A binder for this site on glutamine--fructose-6-phosphate transaminase (isomerizing) from Methanothrix faced a problem of mixed chemistry. The surface consisted largely of strands, with hydrophobic side chains lying close to charged and polar ones. Covering nonpolar groups is generally favorable, but stripping water from polar groups is costly unless they receive new partners.

The target sequence: MVGIIGYIGEEEAKPILLQGLKNLESMDYDSLGLATLSDRLFIAKSVGKLDGAIDDLLKEFEGNIGIAHTRRATHGHICVANAHPHTDCKNRVAIVHNGVIENHKELKEELLSRGHIFTSSTDSEVIAHLIEEGLKAGRSFIAACMDAFKRLQGCYALLVISPDARRLVAFRKDLPLVVGVAEGGIIFASDASVLLQWTPKMIYLQNNDVAVACKKELVLRNLIDGEEE

The starting binder, a 120-residue nanobody: EVQLVESGGGLVQPGGSLTLSCAASGFTFRYNWMAWYRQAPGKKRELVAGILNELFITYDDSVKGRFTISRDNAKNSVYLQMNSLRAEDTAVYYCARSERWNWDSKPDVWGQGTLVTVSS

In silico complex, binder last:
Amino acid sequence: MVGIIGYIGEEEAKPILLQGLKNLESMDYDSLGLATLSDRLFIAKSVGKLDGAIDDLLKEFEGNIGIAHTRRATHGHICVANAHPHTDCKNRVAIVHNGVIENHKELKEELLSRGHIFTSSTDSEVIAHLIEEGLKAGRSFIAACMDAFKRLQGCYALLVISPDARRLVAFRKDLPLVVGVAEGGIIFASDASVLLQWTPKMIYLQNNDVAVACKKELVLRNLIDGEEE
Amino acid sequence: EVQLVESGGGLVQPGGSLTLSCAASGFTFRYNWMAWYRQAPGKKRELVAGILNELFITYDDSVKGRFTISRDNAKNSVYLQMNSLRAEDTAVYYCARSERWNWDSKPDVWGQGTLVTVSS
């Protein structure tokens, strides 16, 4: 099972992310990773289950914003580089993603021609670099995310964080993503059963829904914003 | 031109029931927190109930168990079923919208209100 967890709120994200990953532990996965955010990003990835080498990396993690992912490779390499989260060239955007970016080759060729450097072989990494392009062009973090999402073709559930905005952005098409609103924060998961330990107040995102969260605020919008013709 | 139009207010005896309706237009209804507020004479406007979806509903303590908020996204409408009405429920009831949810969120759009009078 491929799992997504996210948190933004008043508490430290790391314990919440680890508890969410532990609830997914009964599923078969081959790699995992997480990122937390204070004044900077902290990122750790590992091959294998939650135990092991990742514990030492987590000792210094700080922040009230974070994302985590479990990956099950069906094709391609099981390696740290291909585990989520993925980042942009400047380590200023972190993303986790379930699904398939069908046009990733076209997007990657464009990004390489603009000087982007890729560290993984996954289709998912293009998302981080697309957001970086919007940020470099002076777009706000939310606008850069929206611009990037509009360019994707395929199926996806994804979370995005950045120190530039201190927000968590969630987006889905054809894959599940649920938002839970708890006393002290907002929690995101690919499976609603994971959220039940914290809250019964849930929002099942629909296709093309975008959720933007800060510490105690949630805004929902549609990627297309009523532009069907 | 965001609009909220309330209906269903009127005179009712204590213990009676009323259903308030609010028709919304000019915005993407399902993305917005909808609420009913009320304002009694000489009092401040206060939250009665709020809703995003059936899993995300809030009630003021004074109306829990008596009032039920619901919404119909296909009709762009929100409802307040008011049962076991009391004299202290007499007020102008306002439909309200908030684009943002937070713990201290204030609505950004209001209807014109509908009067509910519970006569003793």

Residues were numbered sequentially along each chain, without an antibody numbering scheme. All structures and effects on binding were computed from a model's assessment of the interface, and none was measured. Each trial made one substitution in the parent, meaning the best design up to that point.

## Trial 1: L55A

L55, in the binder's second complementarity-determining region (CDR2), rested against target Y204. When the L55A variant was set against the parent, its predicted binding was inferior. No reliable bound arrangement emerged, so the explanation remained tentative: alanine may have been too short to maintain the hydrophobic contact. Leucine stayed.

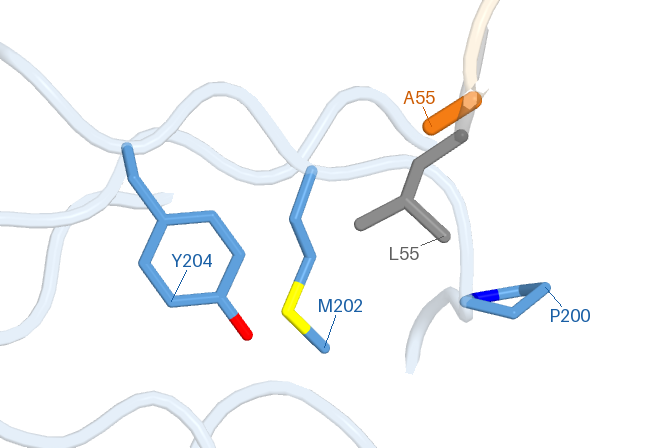
L55A near target P200, M202 and Y204, with the old side chain in gray, the new one in orange and target residues in blue. Throughout, dashed lines are the polar contacts of just the one model drawn; only those that persist from model to model count as bonds in the text.

## Trial 2: R100S

R100S replaced a CDR3 arginine that lay against target E217 and V219 and formed a salt bridge with E217. The variant was expected to bind far less avidly than the parent. Its placement was uncertain, but serine had neither the charge nor the length of arginine, and both probably mattered. R100 was retained.

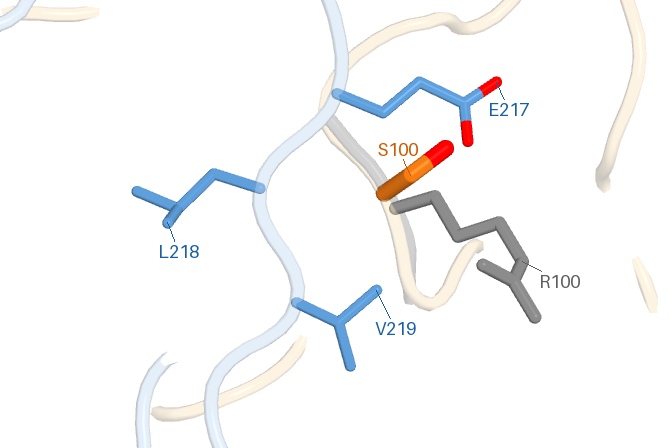
R100S beside target E217, L218 and V219.

## Trial 3: W101N

W101, in CDR3, contacted target V181, and its backbone hydrogen-bonded to that of target L218. Computed binding strength for W101N was far lower than for the parent. The complex could not be modelled with confidence. A small polar amide was presumably a poor replacement for the broad nonpolar face of tryptophan, which stayed.

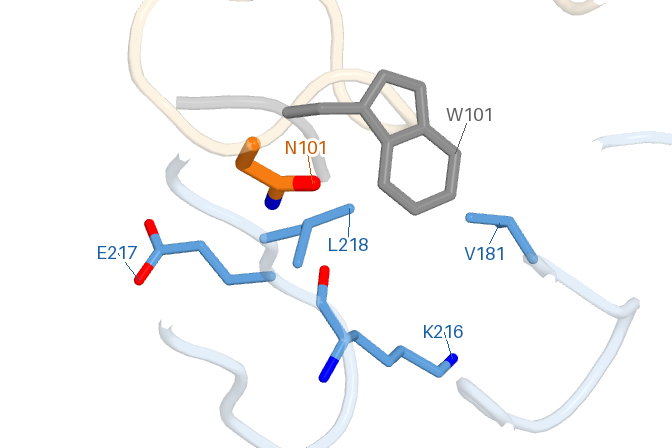
W101N, superimposed on the parent's pose, with target V181, K216, E217 and L218.

## Trial 4: R30K

In CDR1, R30 leaned on target Q206, hydrogen-bonded to it and formed a salt bridge with target D209. Relative to the parent, R30K was predicted to bind far worse. No dependable structure was obtained. Since lysine preserved the charge, the reach and hydrogen-bonding geometry of arginine's flat guanidinium group seemed important. The parent was unchanged.

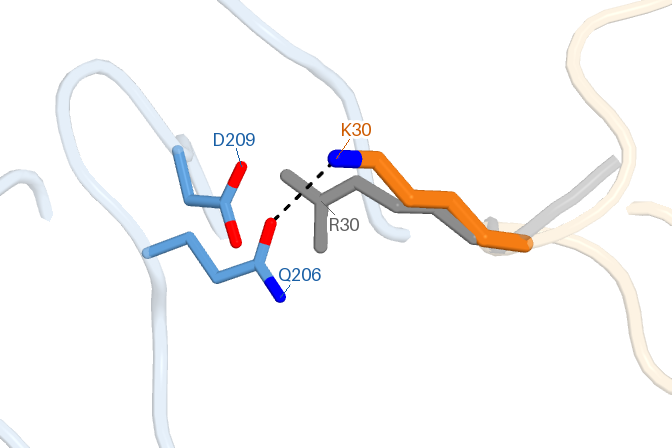
R30K with target Q206 and D209.

## Trial 5: F56I

F56I altered a CDR2 residue seated against target V181, K201 and I203. In the prediction, the variant looked like a better binder than the parent. Isoleucine kept the same partners, while binder L55 gained contact with target M202 and binder W33 lost contact with target L218. The smaller, branched side chain may have let CDR2 settle more snugly. F56I was carried forward.

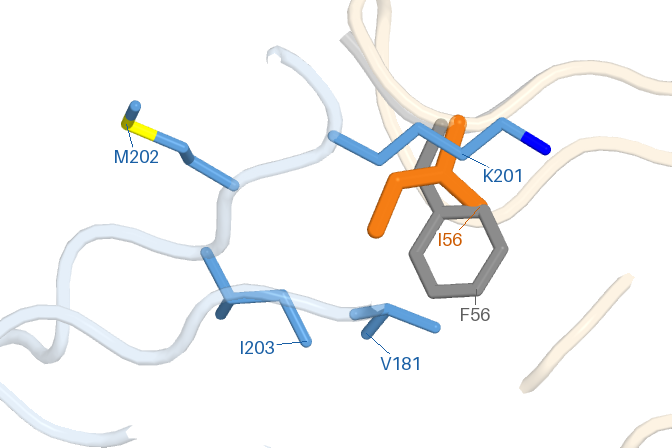
F56I among target V181, K201, M202 and I203.

## Trial 6: Y31L

Y31, in CDR1, touched target D209, L220, R221 and N222, with hydrogen bonds to D209 and N222. Compared with the parent, Y31L showed superior modelled binding. Leucine still met L220, R221 and N222 but gave up the hydrogen bonds and the contact with D209. Those bonds may have contributed too little to repay the cost of desolvating the polar groups. Y31L joined F56I in the parent.

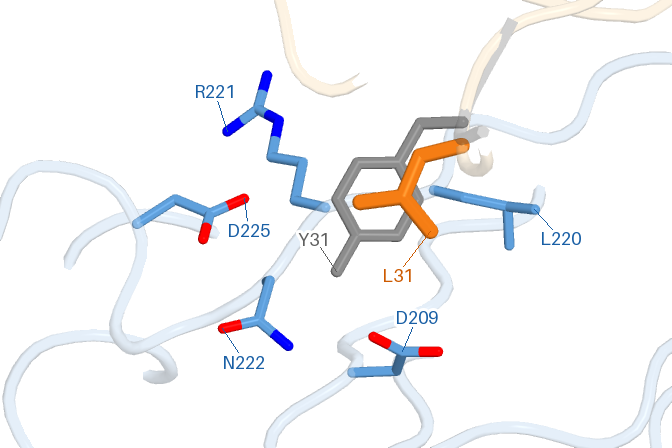
Y31L with target D209, L220, R221, N222 and D225.

## Trial 7: I56Y

I56Y exchanged the CDR2 isoleucine that contacted target V181, K201 and I203. This binder was predicted to hold the target far less avidly than the parent. Tyrosine reached V181 and K201 but not I203, and binder L55 parted from target M202. A new salt bridge between binder E99 and target R221 evidently did not compensate. The ring probably fitted poorly, and isoleucine remained.

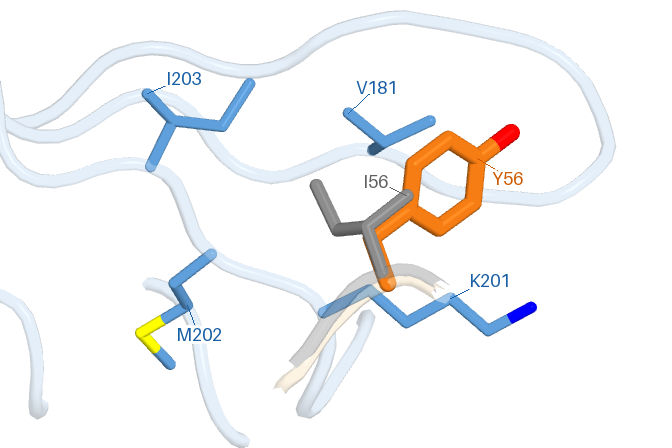
I56Y near target V181, K201, M202 and I203.

## Trial 8: W101K

W101K replaced the CDR3 tryptophan that touched target V181 and shared a backbone hydrogen bond with target L218. Predicted binding strength was lower than for the parent. Lysine contacted V181 and L218, but the backbone bond disappeared, as did the contact between binder W103 and target K216. Lysine's methylene chain may have supplied some of the nonpolar surface that asparagine lacked, without positioning the loop as tryptophan did. W101 was kept.

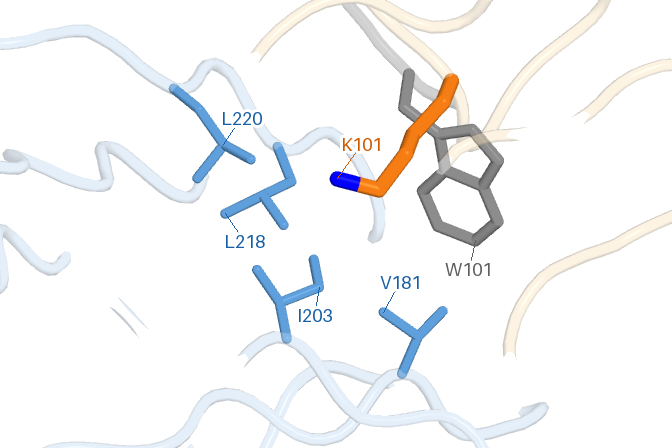
W101K beside target V181, I203, L218 and L220.

## Trial 9: I56W

I56W put tryptophan where binder I56 met target V181, K201 and I203. Relative to the parent, the variant was computed to bind worse. Tryptophan preserved those contacts and binder E99 paired with target R221, but binder L55 again lost target M202. That contact had been absent with every aromatic residue at position 56, suggesting that bulk displaced the neighboring leucine. The substitution was not adopted.

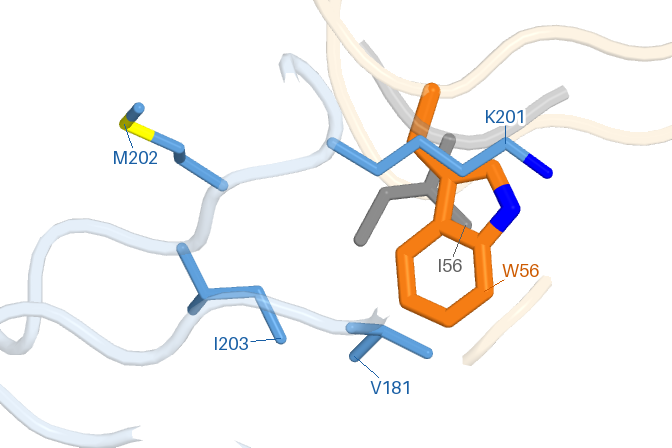
I56W with target V181, K201, M202 and I203.

## Trial 10: R30Y

R30Y changed the CDR1 arginine that engaged target Q206 and paired with target D209. As modelled, the variant looked like a worse binder than the parent. Tyrosine touched both residues and hydrogen-bonded to target D209 and N222, while binder T28 reached target D225. These interactions apparently fell short of replacing the salt bridge. Together with R30K, the result suggested that both charge and geometry mattered, and arginine stayed.

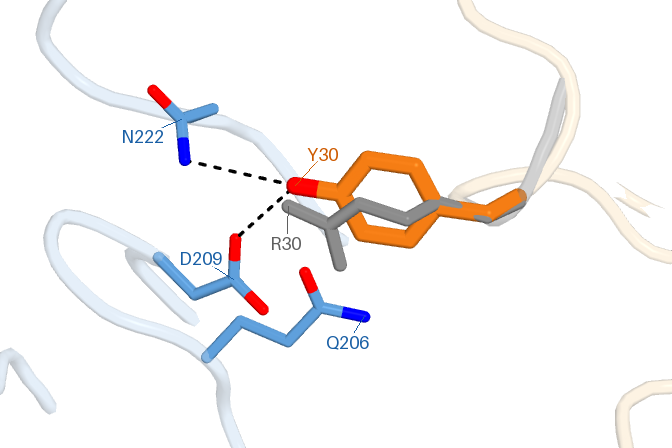
R30Y near target Q206, D209 and N222.

## Trial 11: N102S

N102, in CDR3, lay against target E217. Set against the parent, N102S had superior predicted binding. Serine kept that contact, and the visible change came next door: binder W103 left target K216 for V181 and K201 and hydrogen-bonded to the backbone of target A182. The smaller residue may have allowed the loop to rearrange. N102S was carried forward with F56I/Y31L.

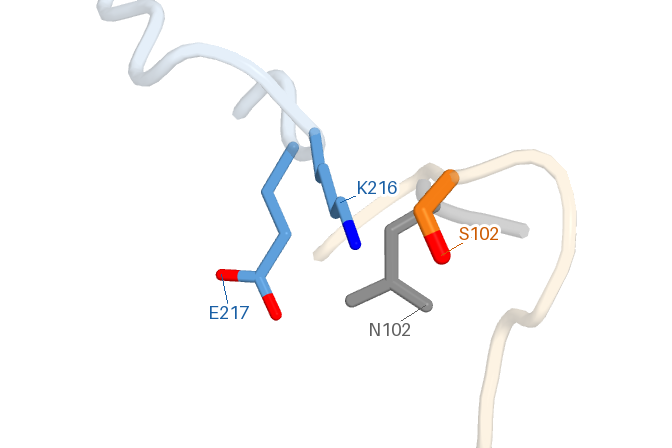
N102S beside target K216 and E217.

## Trial 12: W103E

W103E replaced the CDR3 tryptophan that now rested on target V181, A182 and K201 and bonded to the A182 backbone. The variant was expected to bind about as avidly as the parent. Glutamate only grazed V181 and K201, and binder I56 lost contact with V181. The contacts did not explain this tolerance, which cast doubt on W103 as the source of the gain from N102S. The parent was retained.

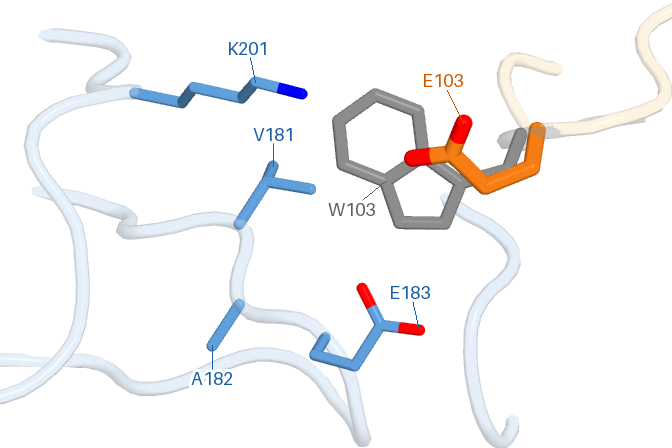
W103E with target V181, A182, E183 and K201.

## Trial 13: E99M

E99, in CDR3, made only glancing contact with target L218, V219 and L220. Computed binding strength for E99M seemed level with the parent's. Methionine brushed the same residues and also target E228. The position was probably too loosely engaged for this change of chemistry to matter, and glutamate stayed.

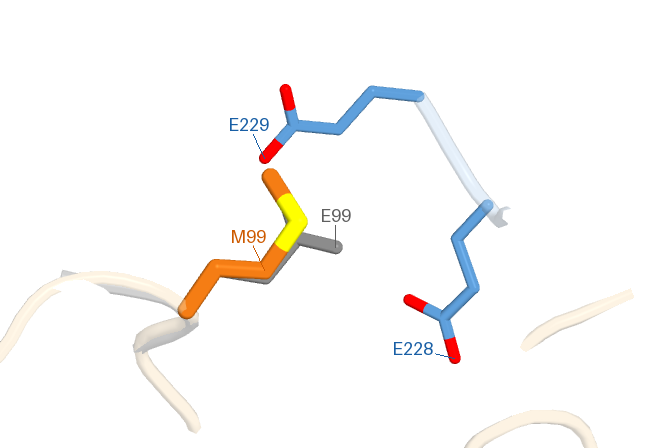
E99M near target E228 and E229.

## Trial 14: I56W

I56W was tried in the parent that now carried S102, again replacing the isoleucine against target V181, K201 and I203. Relative to this parent, it was predicted to bind far worse. Tryptophan kept those partners and added target L218, and binder W33 gained target L218 and L220. However, binder L55 lost target M202, and binder W103 returned to target K216, giving up V181 and its bond to A182. The large ring seemed to disturb both CDR2 and CDR3, which might explain the heavier penalty in this background. Isoleucine was kept.

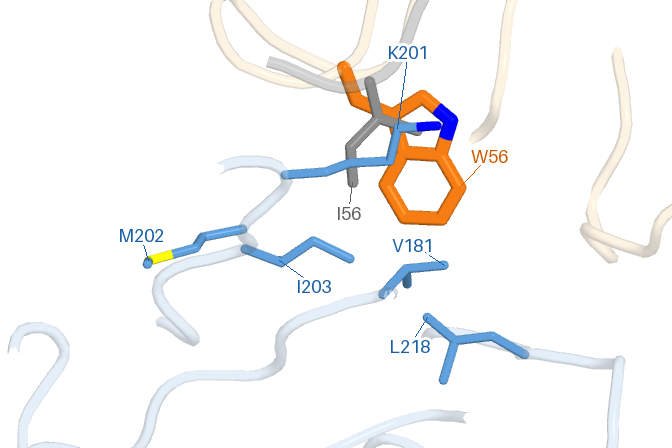
I56W among target V181, K201, M202, I203 and L218.

## The resulting design

The best design overall carried Y31L/F56I/N102S. Its interface was modelled with confidence, and its predicted binding was far better than that of the starting nanobody.

Its sequence: EVQLVESGGGLVQPGGSLTLSCAASGFTFRLNWMAWYRQAPGKKRELVAGILNELIITYDDSVKGRFTISRDNAKNSVYLQMNSLRAEDTAVYYCARSERWSWDSKPDVWGQGTLVTVSS

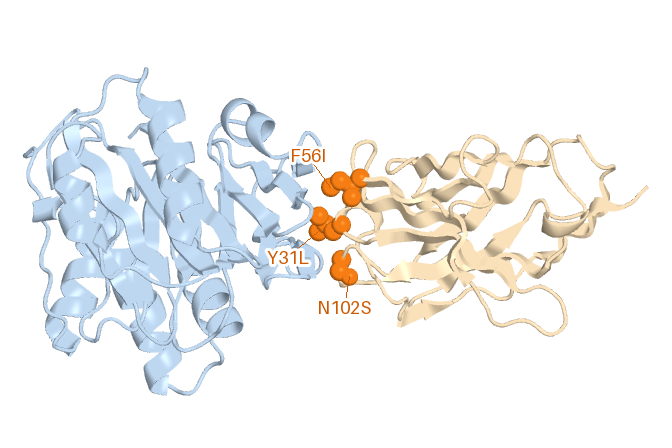
The whole final complex, with the target in pale blue, the binder in pale orange and the side chains changed by Y31L/F56I/N102S as orange spheres.

The predictions favored a binder that met the target's acidic residues with arginine, R30 at target D209 and R100 at target E217. Between these salt bridges they favored nonpolar side chains of suitable size: L31 against target L220, L55 against M202, a compact I56 against V181 and I203, and a large W101 on V181, with its backbone bonded to L218. Serine was preferred to asparagine at binder position 102, while positions 99 and 103 each tolerated the one substitution tried. The changes to avoid were aromatic residues at 56, tyrosine at 31, lysine or tyrosine at 30, short side chains at 55 or 100, and polar or charged replacements for W101.